The binder covers a stretch of strand and the neighbouring loops on its target, a bacterial VOC domain-containing protein. This surface offers a mixture of nonpolar side chains, charged side chains and exposed backbone. The binder is a nanobody, which meets it with all three CDR loops and a little of its framework.

Target sequence: MIDHFEIKVVDVNACVGFYSKVLTPLGIELKWSDEAAAGFGLVGEPNTRFLIEKGAQSAPCHIAFKANDKASVEAFHKAGIEAGFTCNGEPGLREHYAPNYYAAFLYDPDGNNIEAVVYL

Starting binder: QLQLQESGPGLVKPSETLSLTCTVSGGPVLVPGYFESWIRQPPGKGLEWIGQISYTGYTNYNPSLKNRVTISVDTSKNQFSLKLSSVTAADTAVYYCARTDALDQEIDSRGQGTLVTVSS

Predicted structure:
Amino acid sequence: MIDHFEIKVVDVNACVGFYSKVLTPLGIELKWSDEAAAGFGLVGEPNTRFLIEKGAQSAPCHIAFKANDKASVEAFHKAGIEAGFTCNGEPGLREHYAPNYYAAFLYDPDGNNIEAVVYL
Amino acid sequence: QLQLQESGPGLVKPSETLSLTCTVSGGPVLVPGYFESWIRQPPGKGLEWIGQISYTGYTNYNPSLKNRVTISVDTSKNQFSLKLSSVTAADTAVYYCARTDALDQEIDSRGQGTLVTVSS
């Protein structure tokens, strides 16, 4: 499917703060960071799979990250809320998508819609 | 021309710490866009990633080894190092240091490898 994905962000440090906190429950960790960019990937792999790079503000995008279980979706959302980020959808079933579609949504610092999803 | 060379003891007793150093010549240690990495190959088996350190000092370790692995850099000597604690016979392998691309993990440069045997 997608090997790696990159987005432009206005504030790399603020987005590193967001993604490091909310992606950790999904088994995703920071691989490298500097003032211009950062790379994330799966725990246990050397690879960078998700990248942020400093750039001009663009139209917000939507990204869904796979979660391993219901608890991980909940931990993703809790980590974001406790860090003061904005909810865009509490953990719950989205039955109009699928009977077993369990997801939660947060806004990143640039207003991108970030989702964690698992099929129960 | 960039060159990497492993050094350290070829024989380590069980329960002791395996310690290796990679000396970099023909360029600096810690280059943006790359990891300094350790990999190993047990006899008759495939390559196993041990861990890596980024340009800005972030470390990532194989979870099966993470409680036993430390990777560090000495910029004054242009070297990076591996310590693997509490070794057993399962840690017998050829150990390689490498510089790998942070995005696609292609090996930019690799040492010749050094055999480390864990034996009582």

Residues are numbered sequentially along each chain, without an antibody numbering scheme. All structures and effects on binding described here are computed rather than measured, with each outcome reflecting how a predicted interface is rated. Each candidate adds a mutation to the working design, the best so far, and is compared with it.

## Candidate 1: T56N

In CDR2, Thr56 hydrogen-bonds to the backbone of target Ser33 and rests against Asp34. Can asparagine take its place?

Result: T56N is predicted to be damaging and is set aside. No reliable pose emerges, so it is only an inference that asparagine's amide fits less well than threonine's hydroxyl.

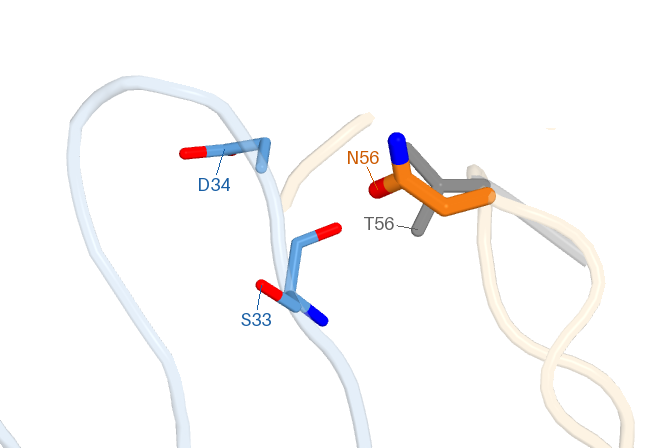
T56N is shown with the old side chain in gray, the new one in orange and target Ser33 and Asp34 in blue. Throughout, dashed lines are the polar contacts of just the one model drawn; only those that persist from model to model count as bonds in the text.

## Candidate 2: Y58G

Tyr58 of CDR2 lies against target Leu30, Trp32 and Ser33. What happens with glycine there?

Result: The candidate is predicted to bind far worse, and its placement is uncertain. Removing the side chain probably sacrifices packing along the strand and may loosen the loop.

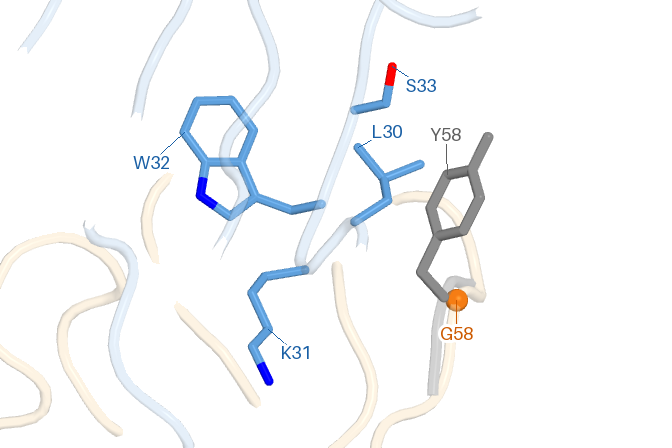
Y58G is laid onto the earlier design's pose beside target Leu30, Lys31, Trp32 and Ser33.

## Candidate 3: S54R

Ser54, also in CDR2, touches target Trp32. How does a long, positive arginine fare?

Result: S54R is expected to hurt badly. The complex cannot be modelled with confidence, but arginine may need more room than this position offers.

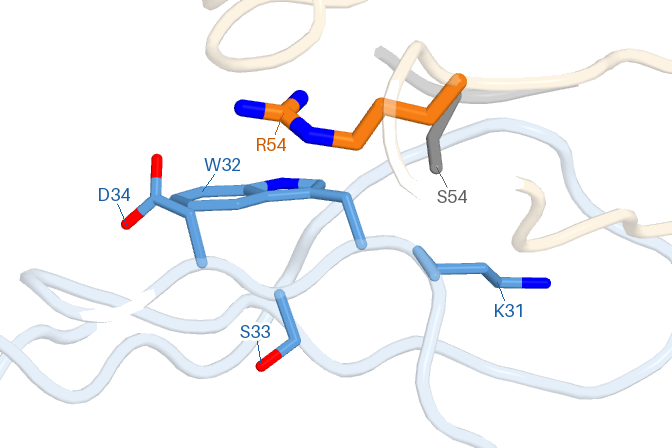
S54R is overlaid on the earlier design's pose near target Lys31, Trp32, Ser33 and Asp34.

## Candidate 4: L103F

In CDR3, Leu103 sits against target His4 and Leu51. Does an aromatic ring change anything?

Result: L103F is predicted to be tolerated, without a gain, so leucine stays. Phenylalanine keeps target Leu51 and trades His4 for Trp32, perhaps an even exchange.

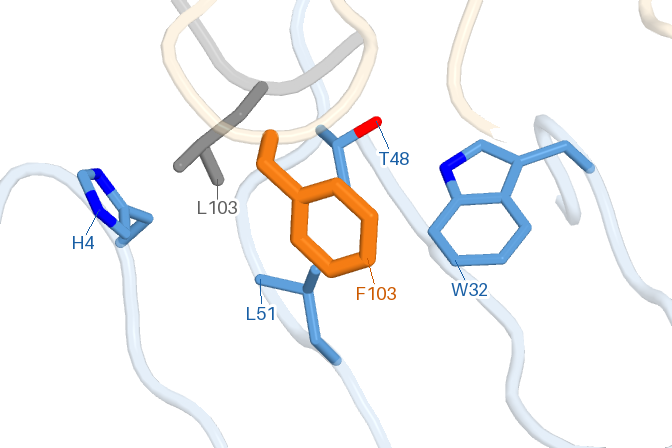
L103F appears with target His4, Trp32, Thr48 and Leu51.

## Candidate 5: T56H

What if histidine replaces binder Thr56, which bonds to the backbone of target Ser33 and touches Asp34?

Result: This candidate greatly underperforms in silico and has no dependable pose. Taken with T56N, it suggests that the site becomes less accommodating as the side chain grows.

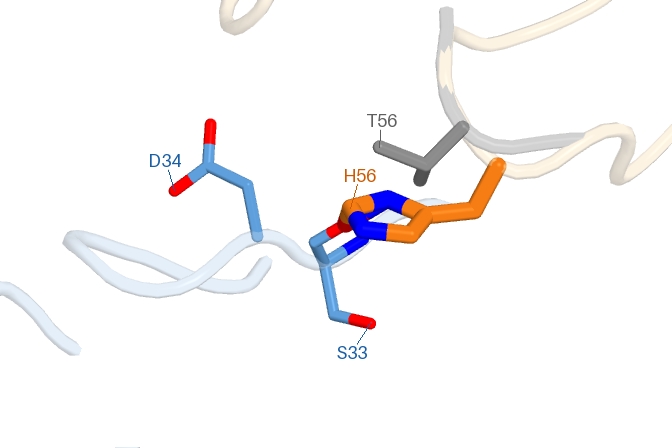
T56H is drawn beside target Ser33 and Asp34.

## Candidate 6: L103I

Binder Leu103 contacts target His4 and Leu51. How does its isomer, isoleucine, compare?

Result: L103I is predicted to be advantageous and joins the working design. Isoleucine touches the same residues, so the contacts do not explain the gain; branching nearer the backbone may improve the fit.

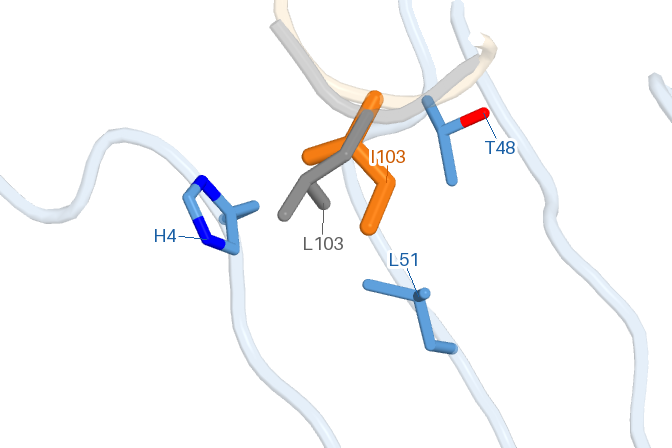
L103I is shown with target His4, Thr48 and Leu51.

## Candidate 7: S54E

Would a negative glutamate suit the spot where binder Ser54 meets target Trp32?

Result: Much worse binding is predicted, with no trustworthy pose. Since both charges fare poorly here, size seems a likelier cause than the sign of the charge.

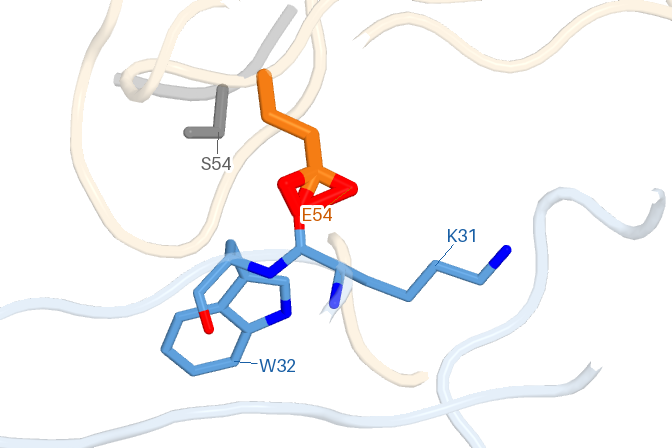
S54E appears next to target Lys31 and Trp32.

## Candidate 8: N60V

Asn60 of CDR2 hydrogen-bonds to the backbone of target Leu30 and leans on Lys31. What does valine do here?

Result: N60V is expected to hurt. Valine still touches target Lys31, but its nonpolar side chain cannot make the hydrogen bond, which probably accounts for the decline.

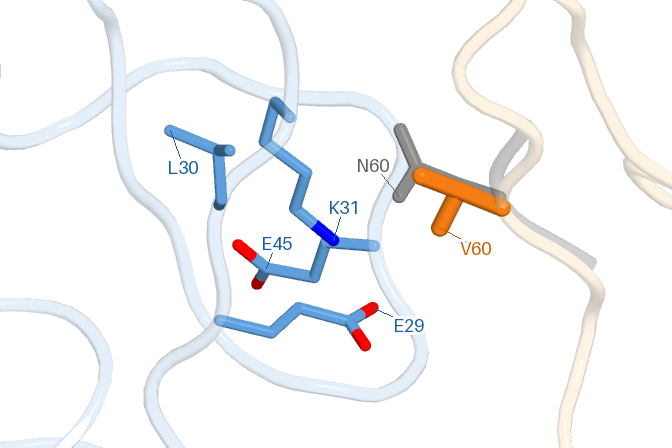
N60V is drawn with target Glu29, Leu30, Lys31 and Glu45.

## Candidate 9: F35V

In CDR1, Phe35 presses against target Lys31 and Trp32. Can a smaller hydrophobic residue serve?

Result: F35V is predicted to be severely damaging, and the pose is unresolved. Valine is probably too short to cover the lysine's carbon chain and the tryptophan ring.

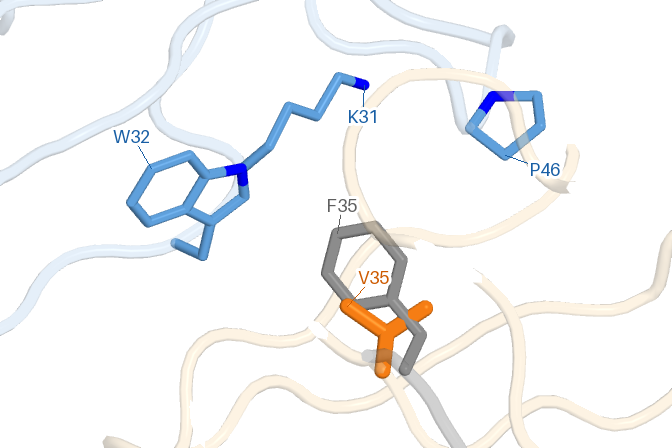
F35V is shown near target Lys31, Trp32 and Pro46.

## Candidate 10: P32R

Pro32 of CDR1 makes no consistent contact with the target. What follows when it becomes arginine?

Result: The candidate is predicted to bind better and becomes the working design. Binder Arg32 forms a salt bridge with target Asp34, so its reach and positive charge are the likely source of the gain.

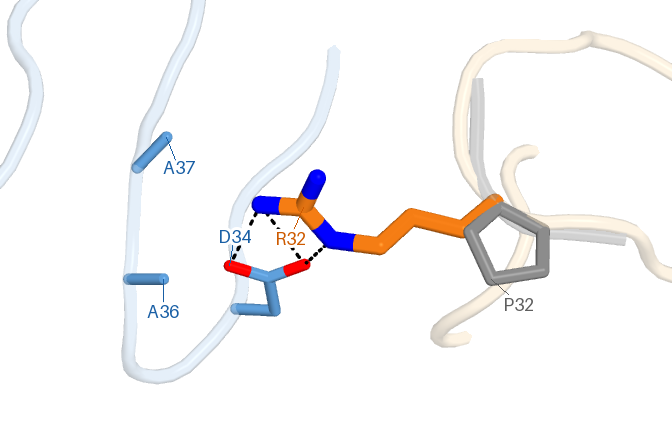
P32R appears with target Asp34, Ala36 and Ala37.

## Candidate 11: I103S

Binder Ile103 rests on target His4 and Leu51. How does a small, polar serine perform?

Result: I103S underperforms in silico by a wide margin. Serine only grazes target His4 and Thr48, and binder Gln105 loses its hydrogen bond to the backbone of target Pro46. Hydrophobic bulk here may help hold CDR3 in place.

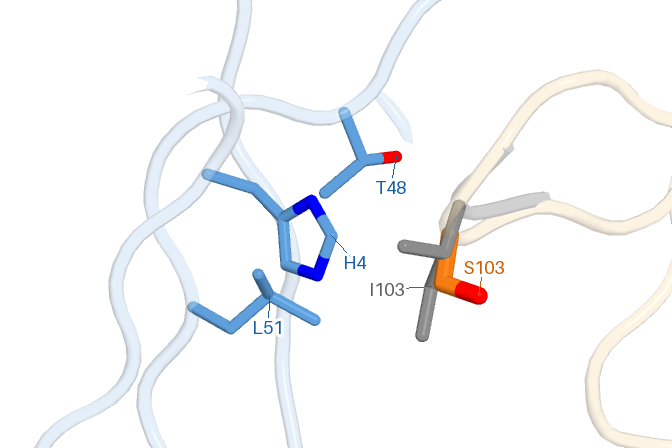
I103S is drawn beside target His4, Thr48 and Leu51.

## Candidate 12: N60Y

Binder Asn60 bonds to the backbone of target Leu30 and touches Lys31. Is tyrosine a suitable replacement?

Result: N60Y is expected to hurt greatly, and no clear pose is found. Like valine, tyrosine lacks the amide, and its bulk may add crowding.

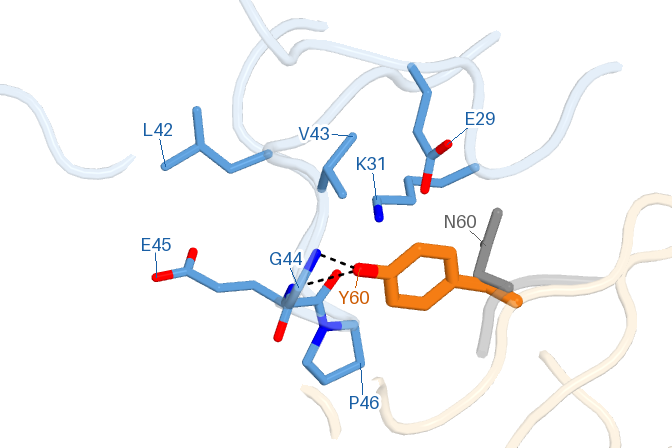
N60Y is shown with target Glu29, Lys31 and the stretch from Leu42 to Pro46.

## Candidate 13: Y58I

Binder Tyr58 covers target Leu30, Trp32 and Ser33. What if isoleucine stands in for the ring?

Result: Y58I outperforms the working design in silico and is carried forward. Isoleucine keeps those contacts and adds target Lys31. A compact, branched side chain seems to fit the strand better than tyrosine while supplying packing that glycine cannot.

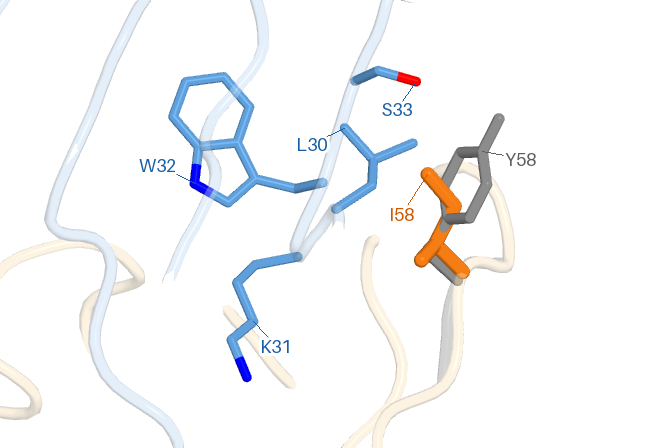
Y58I appears against target Leu30, Lys31, Trp32 and Ser33.

## Candidate 14: Q105R

Gln105 of CDR3 touches target Pro46 and Asn47 and hydrogen-bonds to the proline's backbone. How does arginine compare?

Result: Q105R is predicted to bind worse. Arginine retains only the Asn47 contact and sits near target Arg49, so both the lost bond and charge repulsion may contribute.

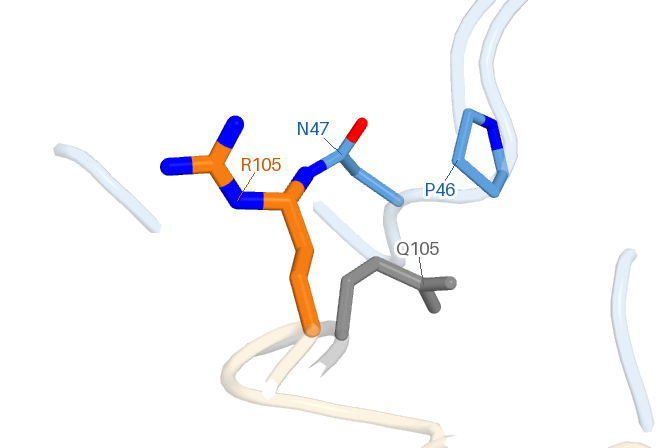
Q105R is drawn with target Pro46 and Asn47.

## Candidate 15: S54W

Binder Ser54 lies against target Trp32. What happens when tryptophan meets tryptophan?

Result: S54W is predicted to be highly damaging. The new ring touches target Trp32 and bonds to the Ser33 backbone, while binder Arg32 gains a salt bridge with target Glu35. However, binder Thr56 loses its bond to target Ser33, Ile58 its contact with target Lys31, and Asn60 a bond it makes to target Glu29 in the working design. The bulky ring probably displaces its CDR2 neighbours.

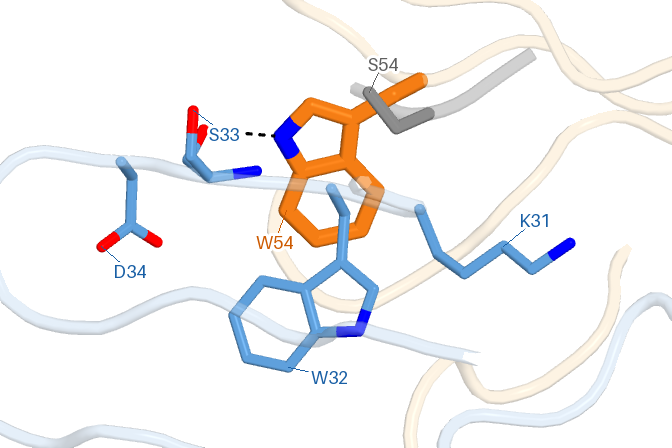
S54W is shown beside target Lys31, Trp32, Ser33 and Asp34.

## Candidate 16: F35L

Binder Phe35 spans target Lys31 and Trp32. Does leucine suit this position?

Result: F35L is expected to hurt. Leucine keeps target Trp32 but loses Lys31, although binder Arg32 gains packing against target Asp34. The penalty is milder than valine's, which suggests that coverage matters here.

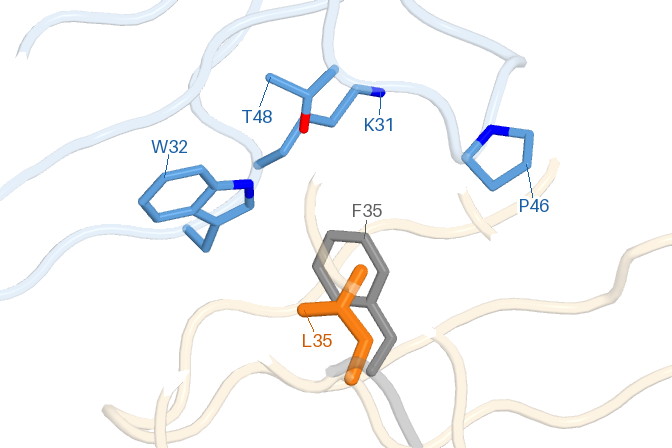
F35L appears with target Lys31, Trp32, Pro46 and Thr48.

## Candidate 17: A102M

Ala102 of CDR3 touches target Trp32 and uses its own backbone to hydrogen-bond with target Thr48. What does a longer methionine do?

Result: A102M is predicted to be tolerated, with no advantage, and is not kept. Both interactions persist, while binder Ile103 shifts from target Leu51 to Thr48. The position may be permissive because its hydrogen bond needs no side chain.

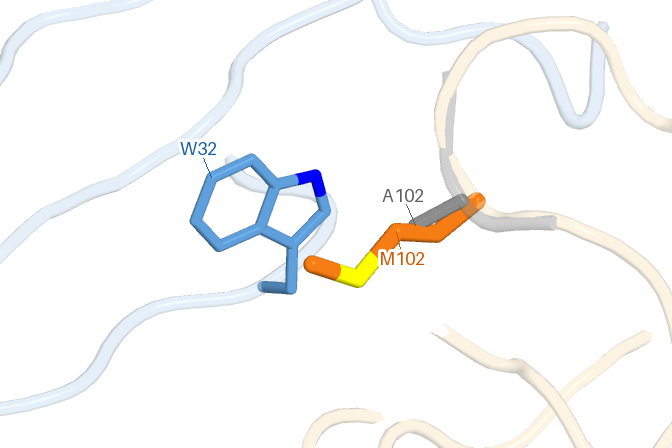
A102M is drawn next to target Trp32.

## The final design

The best design overall carries P32R/Y58I/L103I. It is predicted to bind far better than the start, and its interface is modelled with confidence.

Final binder: QLQLQESGPGLVKPSETLSLTCTVSGGPVLVRGYFESWIRQPPGKGLEWIGQISYTGITNYNPSLKNRVTISVDTSKNQFSLKLSSVTAADTAVYYCARTDAIDQEIDSRGQGTLVTVSS

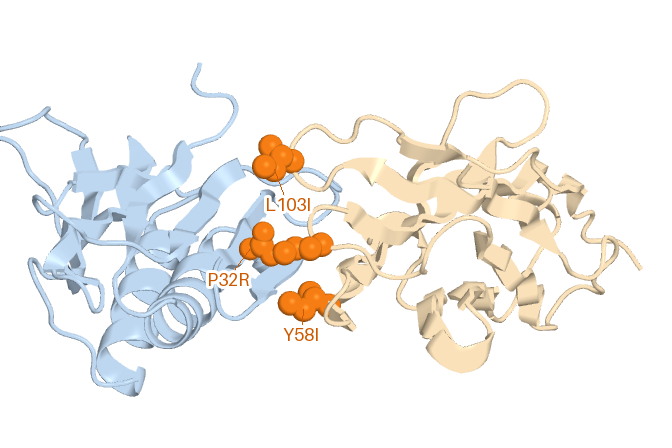
The whole final complex shows the target in pale blue, the binder in pale orange and the P32R/Y58I/L103I side chains as orange spheres.

## What this target wants from a binder

The predictions favor close nonpolar packing along the target strand around Lys31 and Trp32. On the binder, that means phenylalanine rather than a smaller hydrophobic residue at 35, and isoleucine rather than tyrosine or glycine at 58. The patch at target His4 and Leu51 calls for hydrophobic bulk at binder position 103, where isoleucine is the best of those tried.

They also favor modest polar side chains that bond to the target's backbone, namely binder Thr56, Asn60 and Gln105, along with Arg32 to pair with target Asp34. Binder position 54 appears to need a small residue, whereas 102 accepts methionine. Binder Trp49, Gln52 and Pro63 contact the target loop from Gly44 to Pro46, but their preferences are untested.

The changes to avoid, on these predictions, are added bulk at binder positions 54, 56 and 60, loss of the amide at 60, positive charge at 105, and small side chains at 35, 58 and 103.